The target is a DUF192 domain-containing protein from the bacterial class Coriobacteriia; the sequence may be one domain of it. DUF marks a domain of unknown function.

Target sequence: MNDRYLDEAVAVTASGKRVPILTHTCRGFLERFCGLMLKREVPEACGLYFPGCRSIHTCMMRVPIDVVWVREGEPGELDAVSLDVALKPWRFFAAPRGATGCVEFRAGSFDPADRPAEIARPKKRK

The binder is a 91-residue minibinder of three helices.

Starting binder sequence: NNDGLDPNNLMDKMMIYAIAHVPLSAYVYANGGDKEALARIEKVSDKMQAVAEAKDKGEDDKKLIKKIDKLLEKLAKIKKDVIAKVKAAAQ

Computed backbone of the complex, before any changes:
Amino acid sequence: MNDRYLDEAVAVTASGKRVPILTHTCRGFLERFCGLMLKREVPEACGLYFPGCRSIHTCMMRVPIDVVWVREGEPGELDAVSLDVALKPWRFFAAPRGATGCVEFRAGSFDPADRPAEIARPKKRK
Amino acid sequence: NNDGLDPNNLMDKMMIYAIAHVPLSAYVYANGGDKEALARIEKVSDKMQAVAEAKDKGEDDKKLIKKIDKLLEKLAKIKKDVIAKVKAAAQ
Repeated sequence: MNDRYLDEAVAVTASGKRVPILTHTCRGFLERFCGLMLKREVPEACGLYFPGCRSIHTCMMRVPIDVVWVREGEPGELDAVSLDVALKPWRFFAAPRGATGCVEFRAGSFDPADRPAEIARPKKRK
Repeated sequence: NNDGLDPNNLMDKMMIYAIAHVPLSAYVYANGGDKEALARIEKVSDKMQAVAEAKDKGEDDKKLIKKIDKLLEKLAKIKKDVIAKVKAAAQ
């Protein structure tokens, strides 16, 4: 029922730059398999968060994506493990060591020379 | 898997491909990441990407569906070969 809401968050880059983003948490099997496949494009500054994922796929994507691999940090925060840029469609990618999830973004969302170090998600209100 | 997909509908056929591709790739990674198998899968991915591009250029859906059928056959052969390798290594 609430699988379409977006949470406010901030991506903090290695240089300390703060980038406001909106995230949507994908939890159900169908949503996790069909995530970006159901969306024609990923809007700028929007990320799909897949908690607990050990892999992703880009099948049915029309465009490449950027992926921030993450792990749980402080409460309400995600530590970035790595950044994969411009992943091609119709492929499968396994999570790197240490990642417990990922956030998928439109390609070009992050500068690889100043990659995200943290995603600070505010705790849900109400 | 994801409902009654119609193999004569191009978008559903692309989903059928994804349902074959993703578990095969996951199986390969879970069983040691066979580099030969991954290279074969990458070649199939290149061809599937070309199918998607041809649709954007207006190529006929029935022609594209036949191309996907051939790619599914390639994935099935890769799957058979990988499973045999994994079983032989477990002996």

The site on the target is mostly greasy and aromatic: F29 and F33 on helices, H57, F92 and A94 on strands, and M37, L38, C59, M60, M61, P89 and W90 in loops. Positive charge sits among them, at R62, K88 and R91. Binder helix 1 lays M14, M15, Y17, A18, H21, V22, S25, A26 and Y29 against the greasy part. Helix 2 packs M48, Q49 and A52 on target W90, and places E42 and D46 by target R91 and D56 by target R62.

Every structure and every verdict below is calculated; nothing here has been measured at the bench. The starting binder is the first current lead.

## Mutant 1: V22→A and E42→Y

What happens when a helix 1 side chain shrinks and a helix 2 acid becomes aromatic? In the current lead, binder V22 packs on target H57 and F92, and binder E42 forms a salt bridge with target R91.

Prediction: the pair is less likely to bind, by the model, so the starting binder stays the lead. A22 makes only slight contact with target C59 and F92, while Y42 rests on R91 without a charge to offer it. Lost packing and a lost ion pair probably both matter, but this mutant cannot separate them.

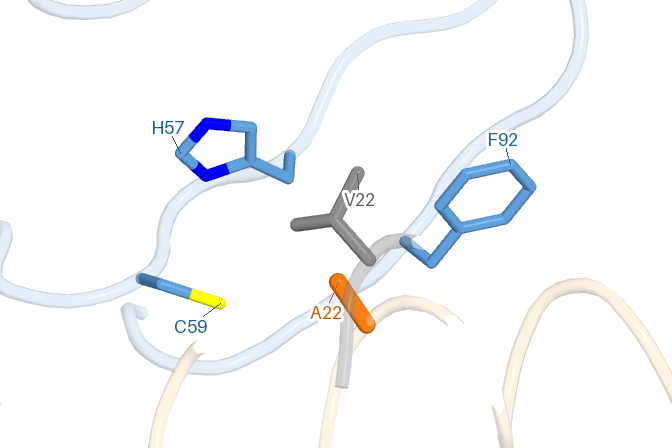
Binder V22→A beside target H57, C59 and F92, with the old side chain gray, the new one orange and the target blue. The close-ups each come from a single predicted structure, whose polar contacts are dashed; only those that persist from model to model count as bonds in the text.

## Mutant 2: K74→E

Can a residue away from the interface matter? Binder K74, on helix 3, has no lasting contact with the target. The substitution reverses its charge.

Prediction: this mutant is more likely to bind, by the model, and becomes the current lead. E74 touches nothing on the target either, so contacts do not explain the gain. A long-range effect of negative charge near a positive site is possible, but unproven.

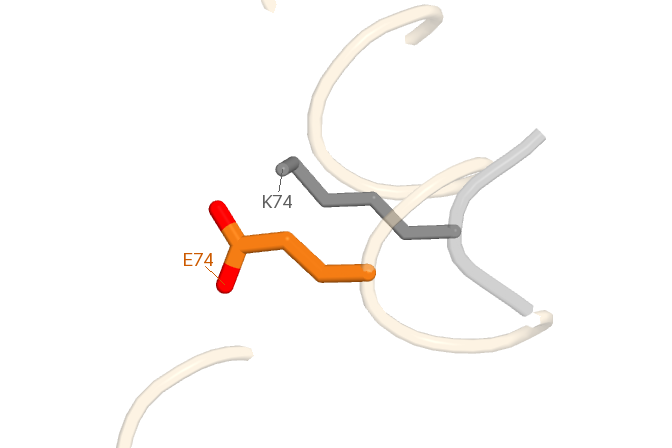
Binder K74→E on helix 3, with no target residue close enough to draw.

## Mutant 3: Y17→N, A18→N and M48→L

How does the interface take two polar residues on helix 1 and a reshaped greasy one on helix 2? In the current lead, binder Y17 and M48 pack on target W90, and binder A18 packs on target C59.

Prediction: the three substitutions together are expected to destabilize the complex severely, and the lead is unchanged. The model cannot place this binder reliably, so no new contacts can be read. Polar asparagines on a greasy surface are a likely part of the problem, though the share of each substitution is unknown.

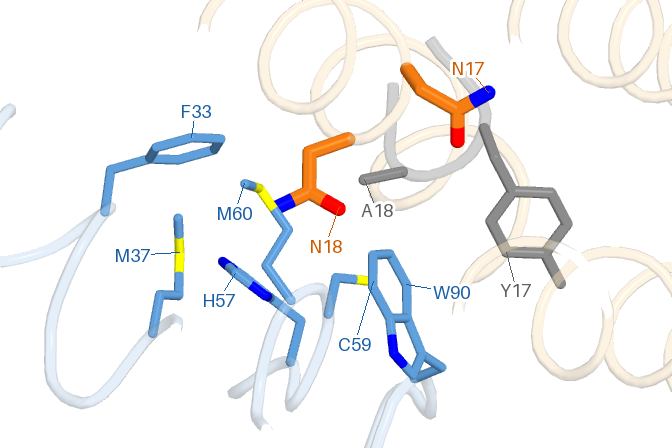
Binder Y17→N and A18→N near target F33, M37, H57, C59, M60 and W90.

## Mutant 4: H21→F and A52→W

What do two larger aromatic side chains do here? Binder H21, on helix 1, packs on target C59; binder A52, on helix 2, packs on target W90.

Prediction: the pair is predicted to stabilize the complex, and this mutant is the new current lead. F21 now reaches target C59, W90, R91 and F92. W52 covers M60, M61, R62, P89 and W90, and its side chain hydrogen-bonds to the backbone of M61. Binder D56 loses its salt bridge with target R62, yet the wider aromatic contact probably outweighs that. The two substitutions share the credit.

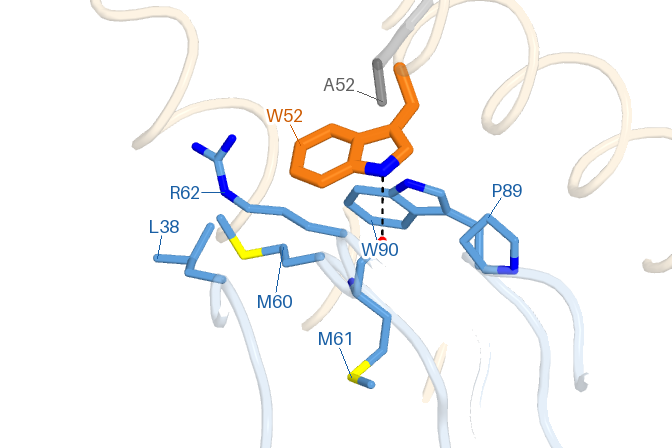
Binder A52→W beside target L38, M60, M61, R62, P89 and W90.

## Mutant 5: Q49→E and D56→E

Would more negative charge on helix 2 help? Binder Q49 packs on target P89 and hydrogen-bonds to target R91. Binder D56 currently has no lasting contact.

Prediction: binding is modelled as essentially unchanged, and the lead stays. E49 keeps P89 and forms a salt bridge with R91, while E56 forms one with target R62. The new ion pairs bring no visible gain, perhaps because charged groups must give up water to form them.

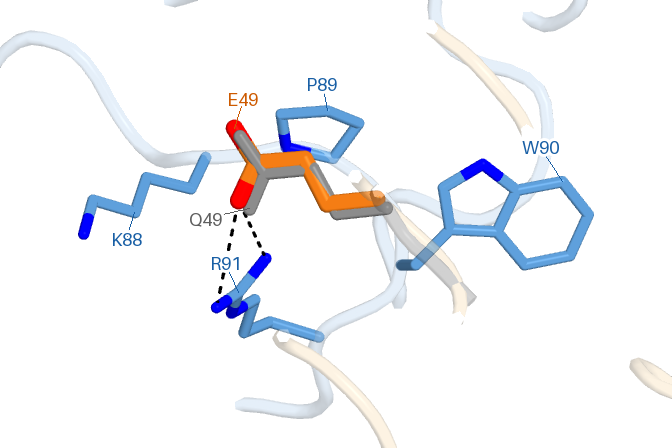
Binder Q49→E beside target K88, P89, W90 and R91.

## Mutant 6: S45→D

What if the small polar residue between two acids becomes an acid too? Binder S45, on helix 2, packs on target R91, and its side chain hydrogen-bonds to the backbone of target W90.

Prediction: a large loss; the substitution is predicted to destabilize the complex strongly, and the lead stays. D45 has only marginal contact with W90 and R91. Binder F21 also loses W90, and binder Q49 its hydrogen bond to R91. Losing serine's hydrogen bond is a likely cause, and the nearby positive charge does not make up for it.

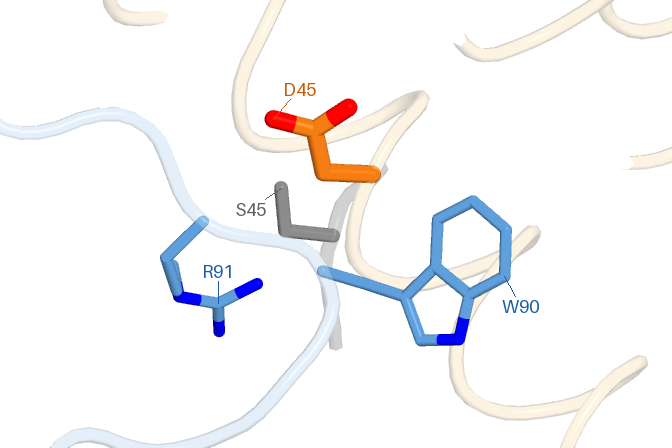
Binder S45→D beside target W90 and R91.

## Mutant 7: N2→L, P23→A and A26→T

Do changes mostly off the contact surface count? Binder N2, in a loop, and P23, on helix 1, have no lasting target contact. Binder A26, also on helix 1, packs on target F92.

Prediction: the trio is more likely to bind, by the model, and becomes the current lead. T26 actually touches F92 less, while binder V22 now packs on target F33. The contacts explain little of this. Alanine generally suits a helix better than proline, which may help, but no single substitution can claim the gain.

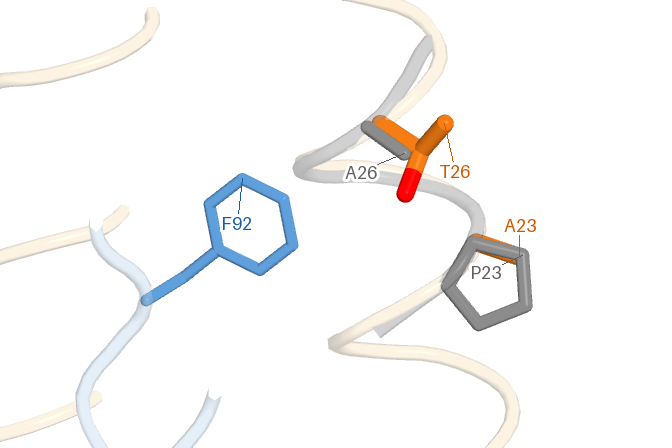
Binder P23→A and A26→T near target F92.

## Mutant 8: E42→Y

Can an aromatic ring replace the acid when nothing else changes? Binder E42 holds a salt bridge with target R91.

Prediction: the complex is less stable, by the model, and the lead stays. Y42 packs on R91, and its side chain hydrogen-bonds to the backbone of target F92. Meanwhile, binder S45 loses its hydrogen bonds to W90 and R91. The missing negative charge opposite R91 is the likely reason, in keeping with mutant 1.

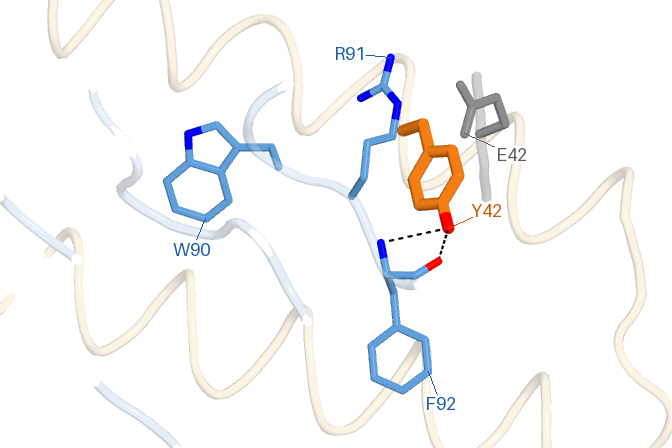
Binder E42→Y beside target W90, R91 and F92.

## Mutant 9: D3→E

Does lengthening an acid in the N-terminal loop matter? Binder D3 has no lasting contact with the target.

Prediction: no real change is expected, and the lead stays. E3 keeps the same charge and also makes no lasting contact, which fits the flat result.

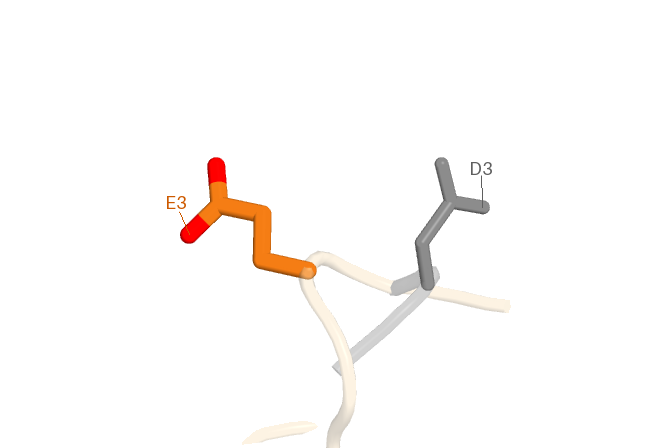
Binder D3→E in the N-terminal loop, with no target residue close enough to draw.

## Mutant 10: V22→L and E42→M

What if position 22 grows and position 42 becomes greasy? Binder V22 packs on target F33 and H57; binder E42 pairs with target R91.

Prediction: the two together are less likely to bind, by the model, and the lead stays. L22 gains contacts, touching F33, H57, C59 and F92, so extra packing is not enough here. M42 still lies on R91 but carries no charge, a probable cost, though position 22 may contribute too.

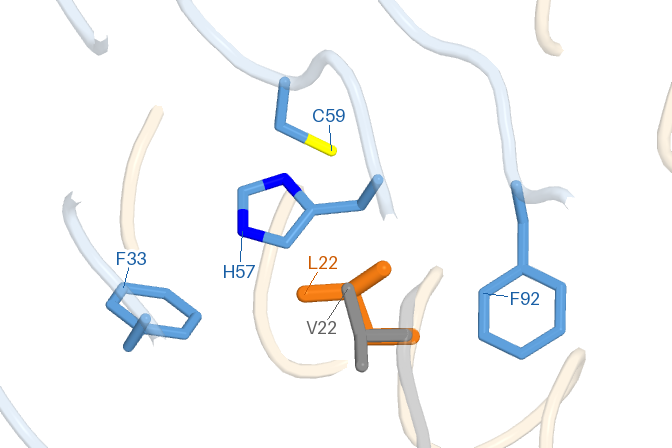
Binder V22→L beside target F33, H57, C59 and F92.

## Mutant 11: E42→D and K77→E

Is the shorter acid good enough? Binder E42 pairs with target R91, while binder K77, on helix 3, has no lasting contact.

Prediction: the model sees no meaningful difference, and the lead stays. D42 keeps the salt bridge with R91, and binder D56 regains one with target R62. The retained charge at position 42 probably explains the tie; E77 touches nothing.

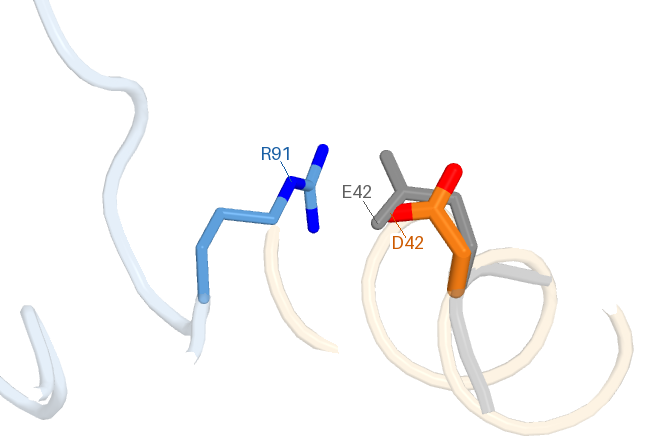
Binder E42→D beside target R91.

## Mutant 12: V22→M

How does a longer, flexible side chain do at position 22 on its own? Binder V22 packs on target F33 and H57.

Prediction: this single substitution is predicted to destabilize the complex, and the lead stays. M22 packs on the same two residues, so the contacts do not show why. Valine's compact size may simply fit better.

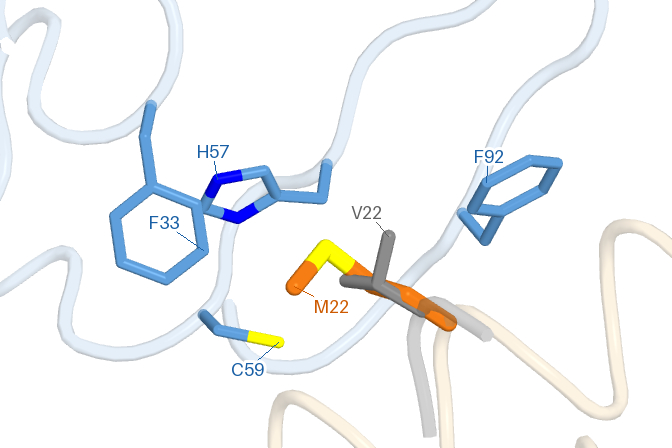
Binder V22→M beside target F33, H57, C59 and F92.

## Mutant 13: Q49→E

What does the acid at position 49 do alone? Binder Q49 packs on target P89 and hydrogen-bonds to target R91.

Prediction: a tie, by the model, so the lead stays. E49 keeps P89 and trades the hydrogen bond for a salt bridge with R91. The two side chains are close in size, and one polar link seems to stand in for the other.

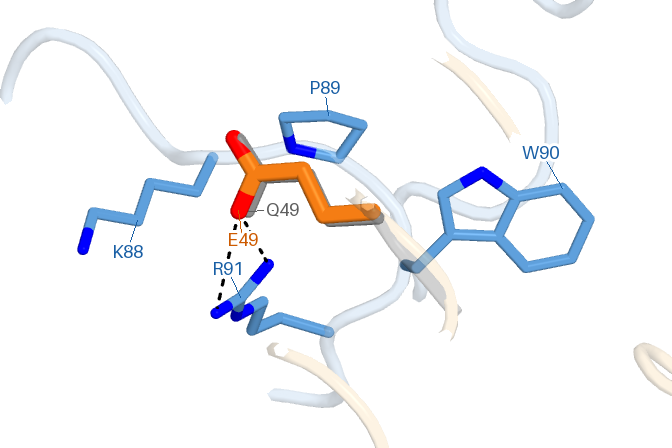
Binder Q49→E, as a single substitution, beside target K88, P89, W90 and R91.

## Mutant 14: Q49→E, K55→L and K79→R

Do two changes away from the target alter that picture? Binder K55, on helix 2, and K79, on helix 3, have no lasting contact; Q49 touches target P89 and R91.

Prediction: binding is again computed as level with the lead, which stays. E49 makes its salt bridge with R91, and L55 and R79 touch nothing. Binder M14 loses its packing on target W90, without a visible penalty.

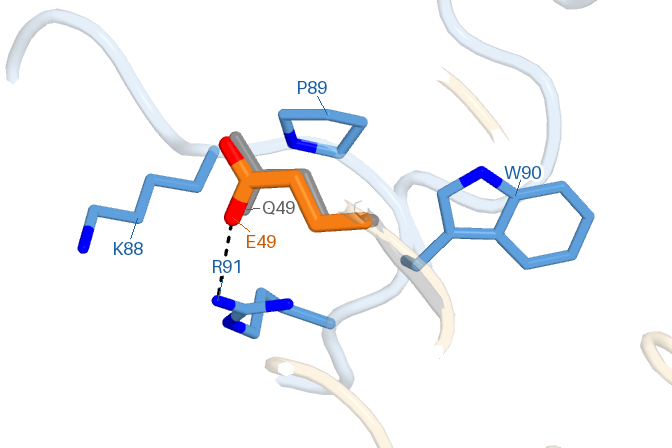
Binder Q49→E, made alongside K55→L and K79→R, near target K88, P89, W90 and R91.

## Mutant 15: K35→P, E42→D and Q49→E

Can both R91 partners change at once? Binder E42 pairs with target R91, Q49 hydrogen-bonds to it and packs on P89, and K35, on helix 2, touches nothing lasting.

Prediction: the complex is expected to hold about as well as before, and the lead stays. D42 and E49 both form salt bridges with R91, D42 adds a backbone hydrogen bond to it, and E49 also packs on target K88. Binder S45 loses its backbone hydrogen bond to R91. Preserved charge pairing likely keeps the balance.

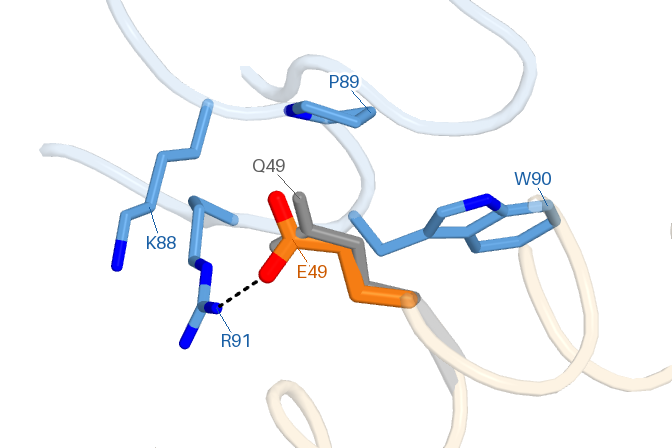
Binder Q49→E, made alongside K35→P and E42→D, near target K88, P89, W90 and R91.

## Mutant 16: M14→L, A18→L and E42→D

Does more grease on helix 1 help? Binder M14 packs on target W90, A18 on target C59, and E42 pairs with target R91.

Prediction: this mutant is less likely to bind, by the model, and the lead stays. L14 keeps W90, D42 keeps R91, and L18 spreads over F33, M37, C59 and M60. Binder V22, however, loses F33. Leucine's bulk at position 18 may crowd its neighbour, but M14→L could also contribute.

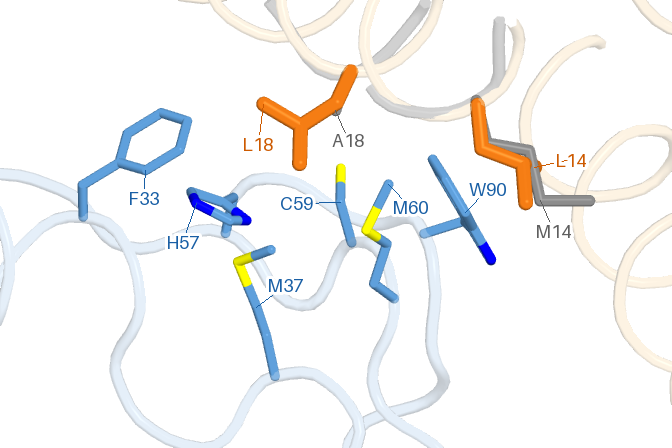
Binder M14→L and A18→L near target F33, M37, H57, C59, M60 and W90.

## Mutant 17: A20→V and E42→D

What if helix 1 changes at a position without target contact? Binder A20 has none that lasts; binder E42 pairs with target R91.

Prediction: nothing much moves, by the model, and the lead stays. V20 still touches nothing, and D42 keeps the salt bridge, so the key charge is preserved.

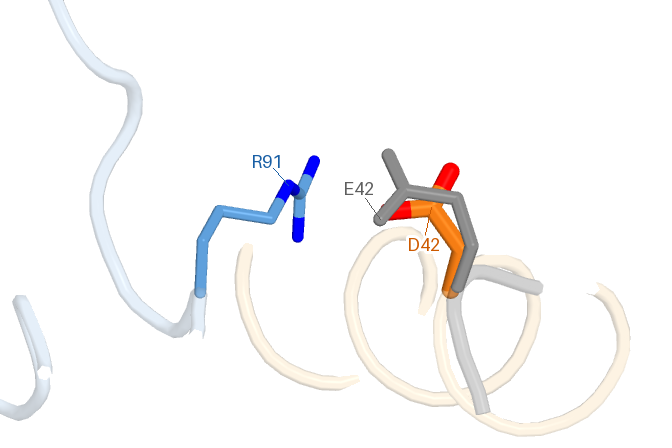
Binder E42→D, made alongside A20→V, beside target R91.

## Mutant 18: F21→W, Y29→M and M48→A

How far can the greasy contacts be remodelled? Binder F21 packs on target C59, W90, R91 and F92, Y29 on F92 and A94, and M48 on W90.

Prediction: together, these substitutions are predicted to destabilize the complex drastically, and the lead stays. The binder has no reliable modelled placement, so new contacts cannot be described. Y29 loses its aromatic ring and M48 much of its size, both plausible costs, but the blame cannot be divided.

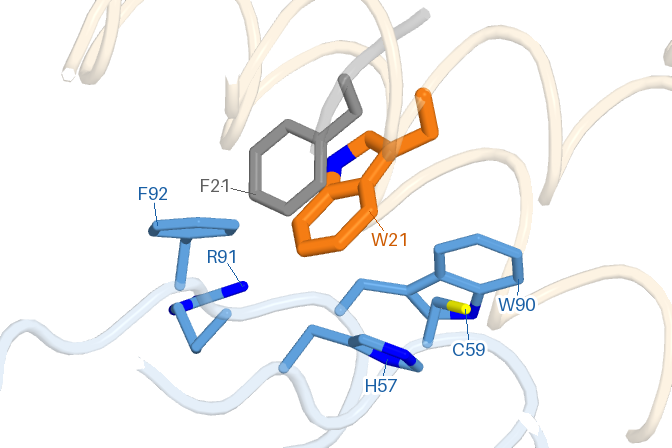
Binder F21→W near target H57, C59, W90, R91 and F92.

## The final lead

Mutant 7 remains the lead. It carries N2→L, H21→F, P23→A, A26→T, A52→W and K74→E, and is predicted to bind far better than the starting binder.

Final binder sequence: NLDGLDPNNLMDKMMIYAIAFVALSTYVYANGGDKEALARIEKVSDKMQAVWEAKDKGEDDKKLIKKIDKLLEELAKIKKDVIAKVKAAAQ

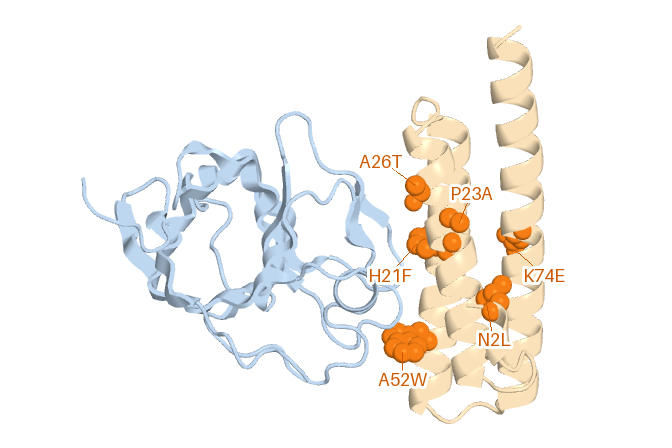
The whole final complex, target pale blue and binder pale orange, with side chains that differ from the start as orange spheres.

## What this target wants from a binder

The predictions favor a greasy, partly aromatic helix 1 against target F33, C59, W90 and F92. Position 22 favors valine: methionine alone scores worse, and alanine and leucine do worse in company with changes at 42. Position 18 seems to want something small and nonpolar, since asparagine and leucine both appear in losing groups. F21 and W52 arrive together in a winning pair, so broad aromatic contact looks useful, though neither is tested alone. Y17, Y29, M14 and M48 are best kept, with the caution that they change only in groups.

Around target R91, charge matters most at position 42. Glutamate and aspartate look interchangeable there, while tyrosine alone costs binding. Position 49 accepts glutamine or glutamate equally. More acid is not always better: position 45 favors serine, and aspartate there is strongly disfavored.

Away from the contacts, most substitutions change little, yet K74→E helps on its own. Such positions deserve testing, with modest expectations. Above all, avoid uncharged residues at 42, extra charge at 45, and the assumption that more contacts mean better binding.